Side-chain preferences of a nanobody directed at a YraN family protein

A phenylalanine, set among leucines and isoleucines on the strands of a YraN family protein, marks the target site considered here. Loops bearing charged residues complete the surface offered to the binder, a 125-residue nanobody. Every structure and effect described is computed rather than measured.

Target sequence: MVSRLRYFVGYFGELLVSIYLKLKFYNVIKRRFRCKLGEIDLIVSKKRELIFIEVKTSLFGKEVPISHFQCQSIINSSKYFLSKNLDFLDYSVRYDLCFLSLRRRPIYIKNAWIEQW

Starting binder: EVQLVESGGGLVQPGGSLRLSCAASGFTVEDEILSWVRQAPGKGLEWIGRIFPYGYIAYNPSLKSLVTISRDNSKNTLYLQMNSLRAEDTATYYCAKTDPFIVDESQPLAGFDYWGQGTTVTVSS

Computed backbone of the complex, before any changes:
């Protein structure tokens, strides 16, 4: 029962972010990309910039951690995506983080982490 | 009224540790985006790190191994723990509040609405 609620909250959060970005003239390339290396909530592009976005949702504004492992998984999945979508190879790459909650204002963080080993 | 009051500065020997405090009033630290920034004598501002609602923390990569940002929501206070202090860490340390909901970590000194008065840390033998 609780897992279905978290799924719908996450789904609607990602949908809201995708709509906001479309209104800002971003191209939504993929939602909920999955591969053997991990998952990416949203992939968008604008002006030859490819942006991989994690959307964290919380109904009550409680802390929603993002781990180094999750960041690395997103980086690895983005490399896999690029290997299968060669038209984007000359794009600059950026990783963004968005926090959504019913009880707090939304926060969008551009360049939240960088590709490092 | 929004106020930020830094404390905990002073003289520290090289290799030492120090914890700075930033007492906030007029807002709840848990709900806001807060930063630590420093200015060495005769130098420009240097961003140290930022704590967000939801517990996310971003650090200046060059300082990440030396500093830890935390908060105590019950005391409405932000902390900066500094370790292995060096002479180049001598500076006035400020806490600052950001109000916009979009943050660009590639321009980490942008968007501060309110600043504290600063607390001075001197690292010397």
């Amino acid at each position: 029962m609780v897992s279905r609620l978290r799924y719908f909250v996450g789904y609607f959060g990602e949908l809201l972010v995708s709509i906001y970005l479309k209104l800002k003239f971003y191209n939504v390339i993929k939602r909920r990309f999955r591969c053997k290396l991990g998952e990416i909530d949203l992939i968008v592009s604008k002006k030859r910039e490819l942006i991989f976005i994690e959307v964290k949702t919380s109904l009550f504004g409680k802390e929603v951690p993002i781990s180094h492992f999750q960041c690395q998984s997103i980086i690895n999945s983005s490399k896999y995506f690029l290997s299968k979508n060669l038209d984007f190879l000359d794009y600059s790459v950026r990783y963004d983080l968005c926090f959504l909650s019913l009880r707090r204002r939304p926060i969008y963080i551009k360049n939240a982490w960088i590709e490092q080993w | 009224e929004v106020q930020l009051v830094e404390s905990g500065g002073g003289l520290v020997q090289p290799g030492g540790s120090l914890r700075l405090s930033c007492a906030a009033s007029g807002f709840t630290v848990e709900d806001e985006i807060l930063s630590w920034v420093r200015q060495a004598p005769g130098k420009g501002l240097e961003w140290i790190g930022r704590i967000f609602p939801y517990g996310y923390i971003a650090y200046n990569p060059s300082l990440k191994s030396l500093v830890t940002i935390s908060r105590d929501n019950s005391k409405n206070t932000l902390y900066l723990q500094m370790n292995s202090l060096r002479a180049e860490d001598t500076a006035t340390y400020y806490c600052a509040k950001t109000d916009p909901f979009i943050v660009d970590e590639s321009q980490p000194l942008a968007g501060f609405d309110y600043w504290g008065q600063g607390t001075t840390v001197t690292v010397s033998s």

Numbering runs sequentially along each chain, without an antibody scheme. At the start, acidic residues in the binder's CDR1 loop pair with target Arg104 and Arg105. CDR2 covers target Phe99, Ile107 and Ile109, while CDR3 forms backbone hydrogen bonds with target Tyr108 and Lys110. Each mutant is made from, and compared with, the baseline, meaning the best design so far.

1. If P53N/F101I is tested, it should come out about level with the baseline. Binder Asn53 trades proline's contact with target Ile107 for hydrogen bonds to Arg104 and Arg105. Binder Ile101 keeps the backbone bond to target Tyr108 and touches Arg105. Gains and losses may cancel, and neither mutation is kept.

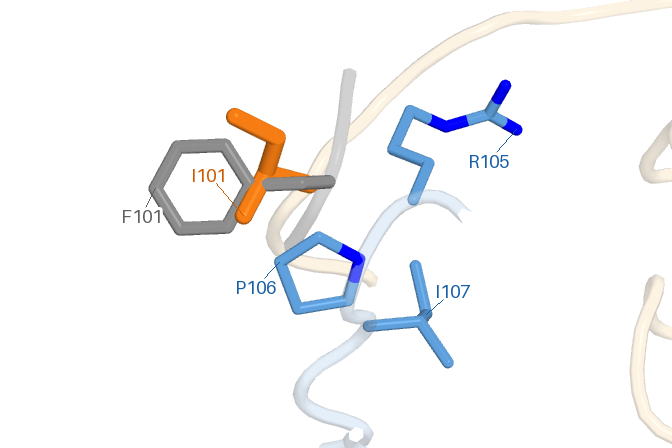
F101I beside target Arg105, Pro106 and Ile107, with the old side chain gray, the new orange and target residues blue. Each close-up shows one of several predicted models, with close polar atoms joined by dashes; the discussion ignores those that don't recur across predictions.

2. Under Y54V/V103M, predicted affinity goes down. In the baseline, binder Tyr54 lies against target Phe99, Ser101, Arg104 and Ile107, and binder Val103 pairs with the target backbone at Tyr108 and Lys110. The mutant cannot be placed reliably, so losing the aromatic ring is only a plausible cause.

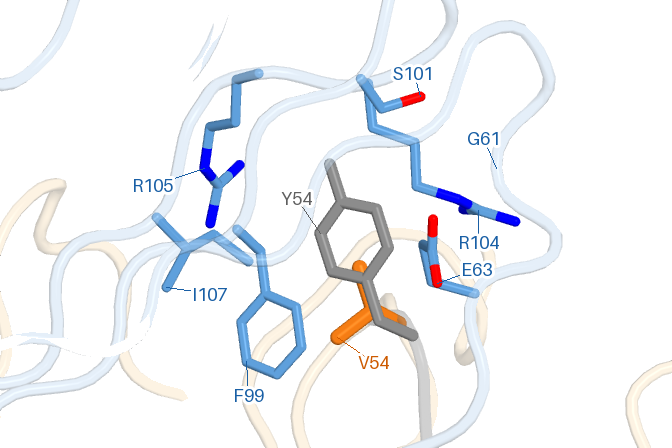
Y54V with target residues including Phe99, Arg104 and Ile107.

3. Y56A/I102P in the binder is expected to lower affinity sharply. Binder Tyr56 ordinarily covers target Ile66, Leu97, Phe99 and Ile109, whereas binder Ile102 only grazes the target. No dependable arrangement emerges for the mutant. Alanine may leave the hydrophobic patch uncovered, and proline may distort the neighbouring backbone pairing.

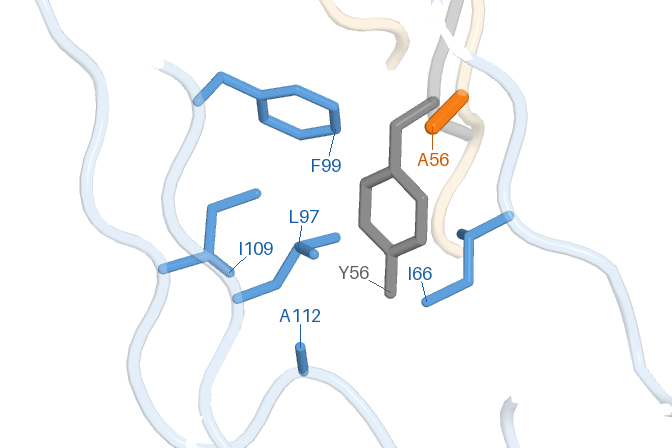
Y56A, laid onto the earlier pose, with target Ile66, Leu97, Phe99 and Ile109.

4. The predicted outcome of F101G/E105N for target engagement is a large improvement. Both positions keep their backbone bonds, to target Tyr108 and Lys110 respectively. Binder Asn105 gives up glutamate's contact with target Ile109 but hydrogen-bonds to the Asn111 backbone, and binder Pro100 now meets target Arg105. Flexible glycine and the shorter, neutral amide may together seat CDR3 better. This mutant becomes the baseline.

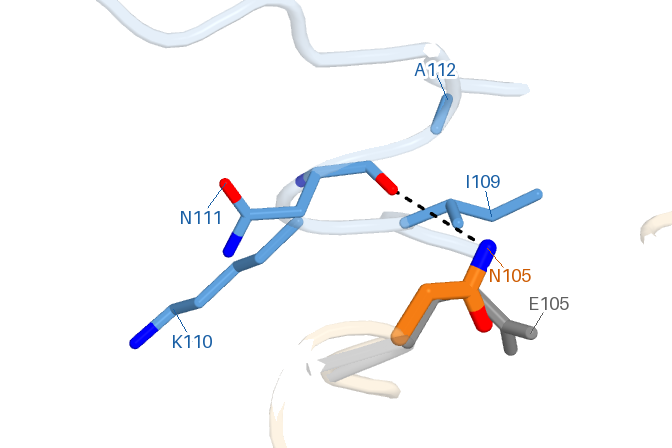
E105N with target Ile109, Lys110, Asn111 and Ala112.

5. If G101M is tested, it should fall behind the baseline. The backbone bond to target Tyr108 survives, but the flanking binder residues Pro100 and Ile102 lose contact with target Arg105 and Lys110, respectively. A side chain here seems to disturb the fit that glycine allows.

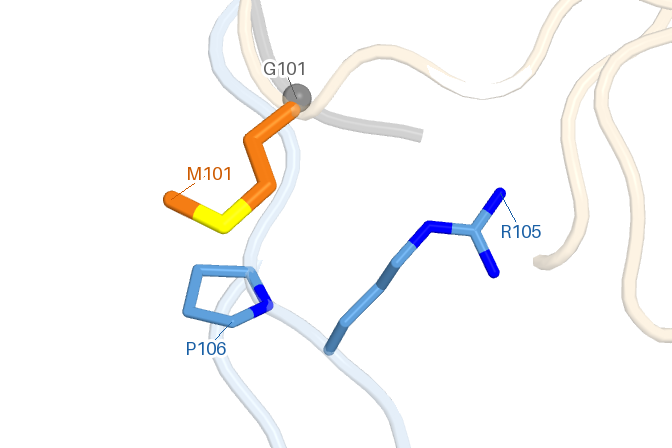
G101M with target Arg105 and Pro106.

6. Under D104W, modelled affinity drops steeply. Tryptophan still rests against target Lys110 but lacks aspartate's hydrogen bond to Asn111, and the adjacent binder Asn105 also loses its hold on that residue. The bulky ring probably disrupts a closely fitted polar network.

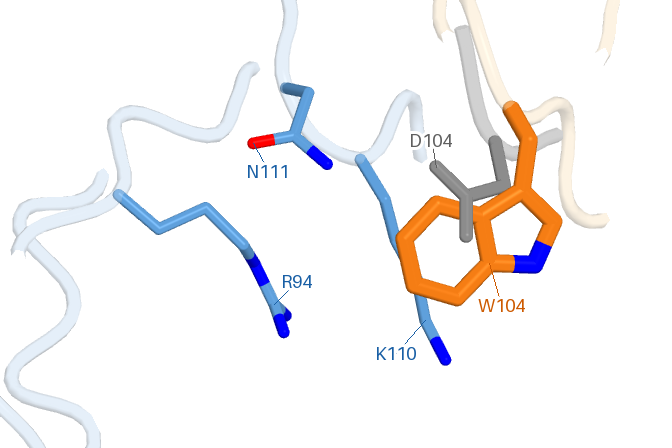
D104W with target Arg94, Lys110 and Asn111.

7. D104N/S106R is expected to lower affinity. Binder Asn104 retains aspartate's contacts, while binder Arg106 touches target Asn111 without the hydrogen bond that serine makes. Removing a negative charge and adding a positive one near target Lys110 may also cost something, though the two mutations cannot be separated.

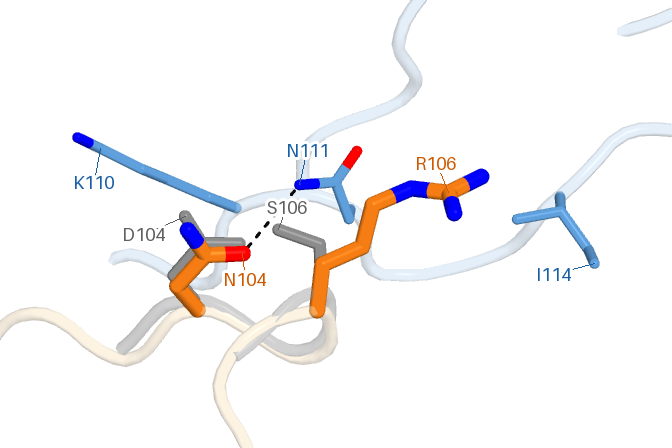
D104N/S106R with target Lys110, Asn111 and Ile114.

8. The computed outcome of N105Y is a large loss of engagement. In the baseline, binder Asn105 hydrogen-bonds to the target backbone at Lys110 and Asn111. The mutant's position on the target is uncertain, but tyrosine may simply be too large to take the amide's place.

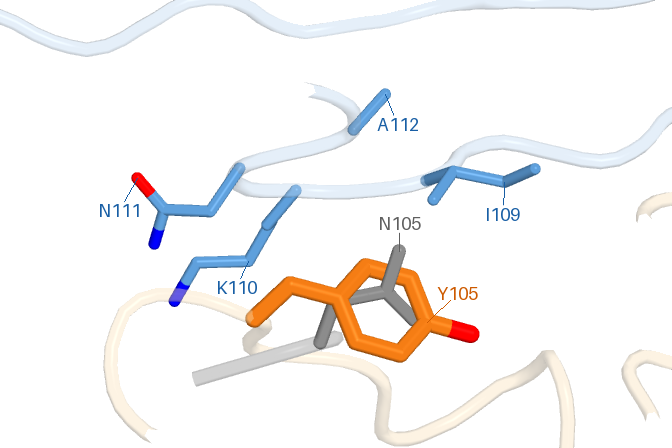
N105Y with target Ile109, Lys110, Asn111 and Ala112.

9. If F52Y is tested, it should trail the baseline. Phenylalanine touches both Ile107 and Ile109 of the target, tyrosine only the latter, and the salt bridge from binder Glu32 to target Arg105 disappears. The added hydroxyl presumably suits this nonpolar surface poorly.

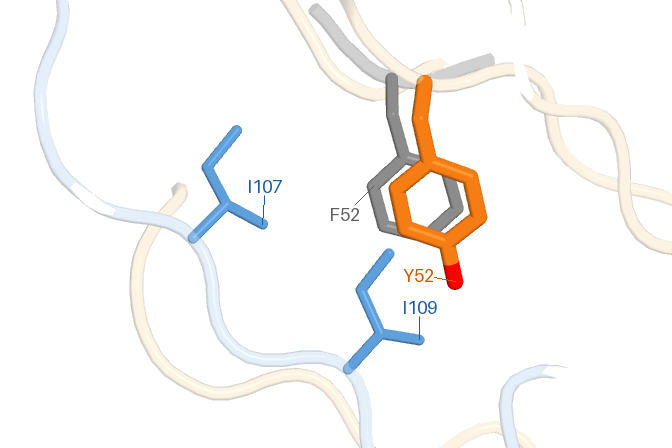
F52Y with target Ile107 and Ile109.

10. Under F52I, predicted affinity goes up. Isoleucine keeps both target isoleucines and also reaches Phe99. Binder Ile33 regains target Ile107 and binder Tyr54 adds target Ser58, although binder Tyr56 leaves target Ile66. A compact, beta-branched side chain appears to fit these strands better than a ring. The mutation is carried forward.

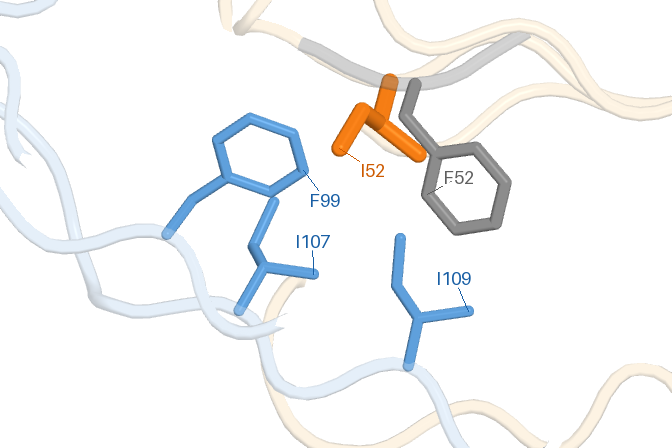
F52I with target Phe99, Ile107 and Ile109.

11. Y54R in the binder is expected to weaken binding greatly. Tyrosine's broad packing, which includes target Phe99 and Ile107, is lost along with its backbone bond to Val64. Arginine touches only target Glu63 and Arg104, and the like charge of the latter probably repels it.

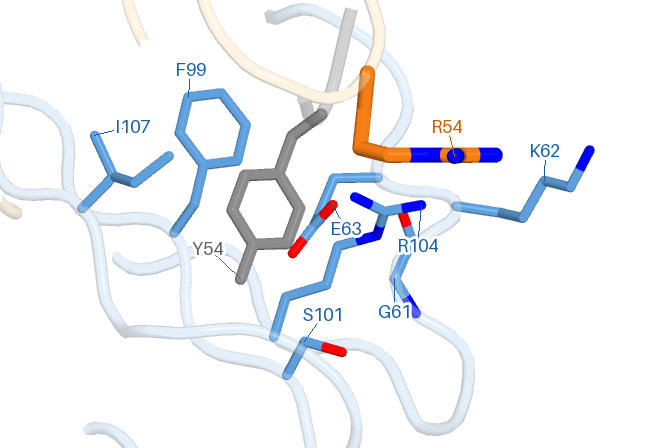
Y54R with target residues including Glu63, Phe99 and Arg104.

12. For V103Y/N105Q, the predicted outcome is a loss. Binder Tyr103 reproduces valine's contacts, but binder Gln105 misses asparagine's hydrogen bond to the target Asn111 backbone. Binder Pro100 also leaves target Arg105 and Ile107. Glutamine's extra methylene may misplace the amide, though tyrosine's bulk could contribute.

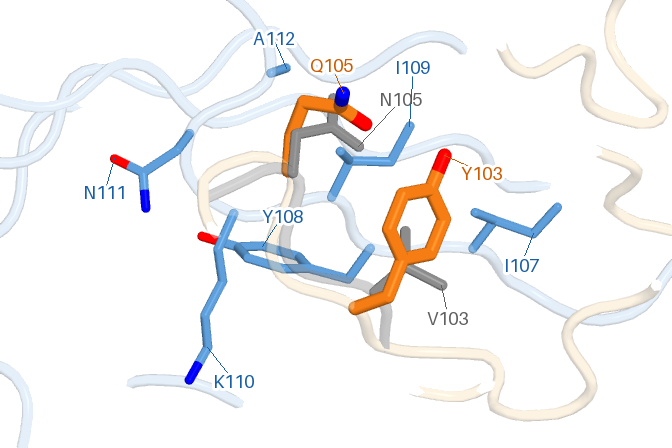
V103Y/N105Q with the target segment from Ile107 to Ala112.

13. If I52A/D104E is tested, it should come out behind the baseline. Alanine merely brushes target Ile109, where isoleucine spans Phe99, Ile107 and Ile109, and binder Tyr54 loses its backbone bond to target Val64. Since binder Glu104 preserves aspartate's contacts, reduced hydrophobic packing is the likelier explanation.

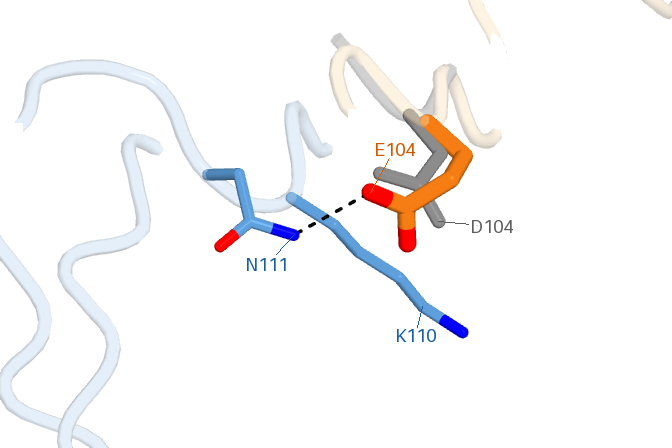
D104E with target Lys110 and Asn111.

14. Under Y54K/N105Q, computed affinity falls markedly. Binder Lys54 meets only target Glu63, abandoning the surface that tyrosine covers, and binder Gln105 again lacks the bond to the target Asn111 backbone. Binder Ile52 and Tyr56 also lose some packing, suggesting that the disturbance spreads through CDR2.

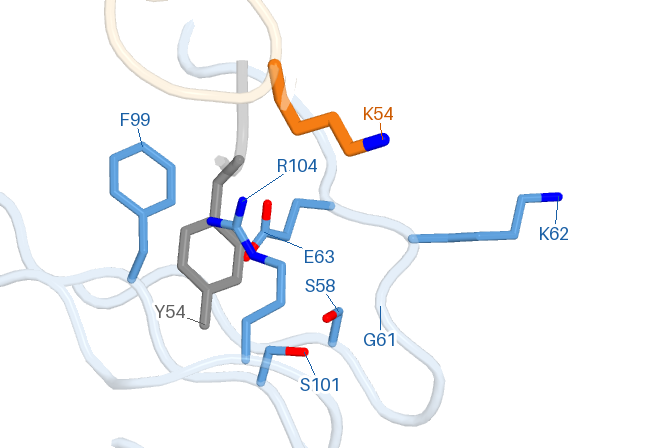
Y54K with target residues including Glu63, Phe99 and Arg104.

15. D31R/I52L is expected to reduce affinity substantially. Binder Arg31 replaces a salt bridge to target Arg104 with a close approach of like charges. Binder Leu52 keeps target Ile109 but not Phe99 or Ile107. Both repulsion and leucine's different branching plausibly contribute.

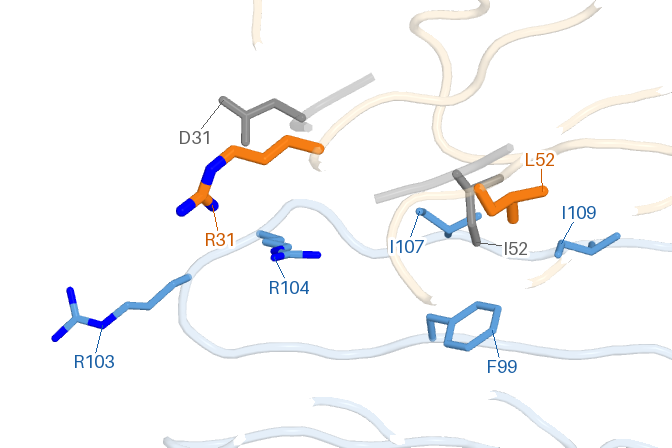
D31R/I52L with target residues including Phe99, Arg104, Ile107 and Ile109.

16. The modelled outcome of P100D/F112L is an improvement in engagement. Proline's packing on target Arg105 and Ile107 gives way to backbone hydrogen bonds from binder Asp99 and Asp100 to that arginine, and binder Pro61 reaches target Trp117. Binder position 112 has no stable target contact before or after. An acidic, less constrained loop may suit the arginine, though leucine could act indirectly. Both mutations enter the baseline.

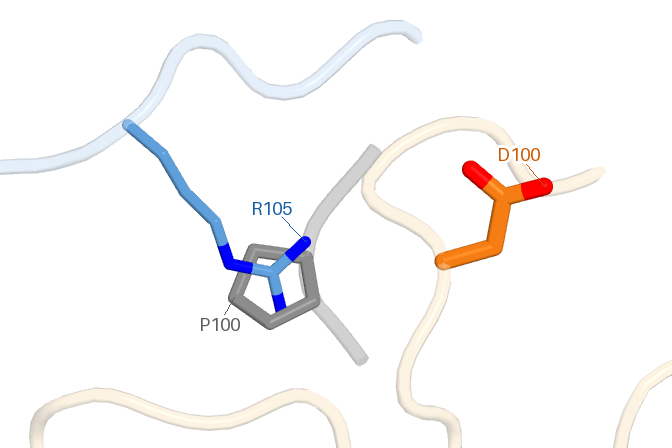
P100D with target Arg105, the old binder laid onto the new pose.

17. If D100W/D104T is tested, it should finish far behind the baseline. Binder Trp100 only skims target Arg105, without the backbone hydrogen bond. Binder Thr104 stays against target Lys110 but no longer bonds to Asn111. Removing two acids beside basic target residues probably compounds these losses.

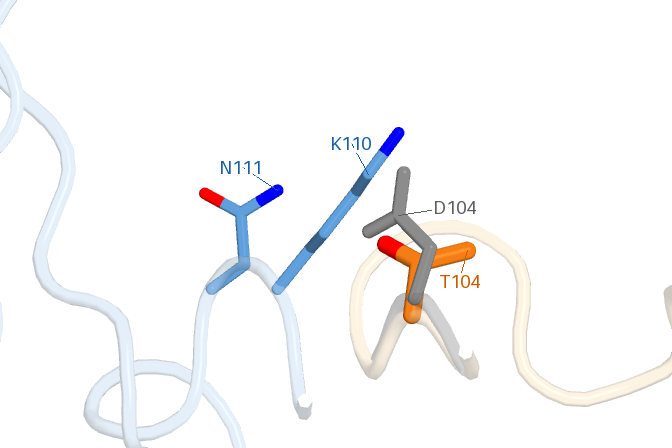
D104T with target Lys110 and Asn111.

18. Under Y56R/V103T, predicted affinity declines. Binder Arg56 retains target Leu97 and Phe99 and adds Trp117, but gives up Ile109 and the hydrogen bond to the Ala112 backbone. Binder Thr103 keeps valine's contacts, so the missing tyrosine is the more probable cause.

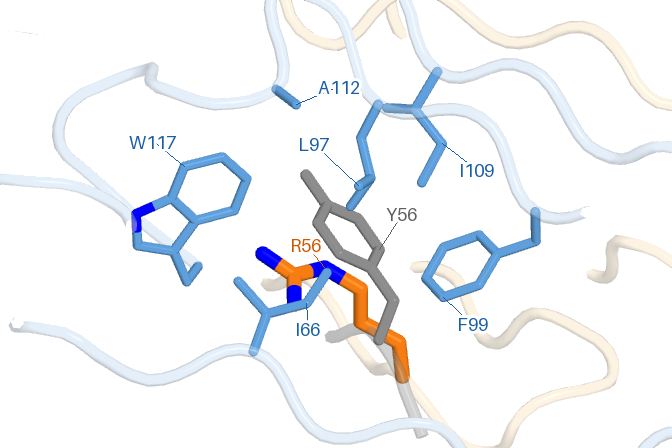
Y56R with target residues including Leu97, Phe99, Ile109, Ala112 and Trp117.

The best design overall is mutant 16, which carries F52I/P100D/F101G/E105N/F112L. It is predicted to engage the target far better than the starting binder, and its interface is modelled with confidence.

Final binder: EVQLVESGGGLVQPGGSLRLSCAASGFTVEDEILSWVRQAPGKGLEWIGRIIPYGYIAYNPSLKSLVTISRDNSKNTLYLQMNSLRAEDTATYYCAKTDDGIVDNSQPLAGLDYWGQGTTVTVSS

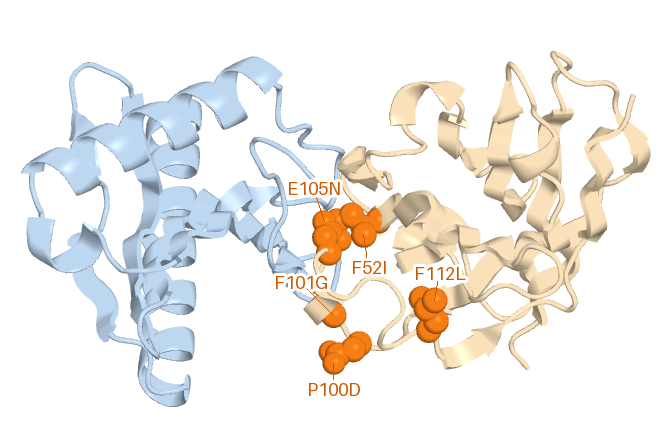
The final complex, with the target pale blue, the binder pale orange and side chains that differ from the start as orange spheres.

The predictions favor a binder that covers the target's hydrophobic strands with a closely fitted CDR2: isoleucine at position 52 and tyrosines at 54 and 56, all meeting target Phe99. In CDR3, they favor backbone pairing with target Tyr108 and Lys110 through binder positions 101, 103 and 105, with glycine at 101. The short polar side chains of binder Asp104, Asn105 and Ser106 supply hydrogen bonds to target Asn111. Acids in CDR1, and perhaps at binder position 100, complement target Arg104 and Arg105.

The predictions disfavor large aromatics at binder positions 104 and 105, tyrosine at 52 and a positive charge at 54. With less certainty, because the evidence comes from paired mutations, they also argue against arginine at 31, 56 or 106, leucine at 52, and small side chains at 52, 54 or 56 that leave the hydrophobic surface uncovered.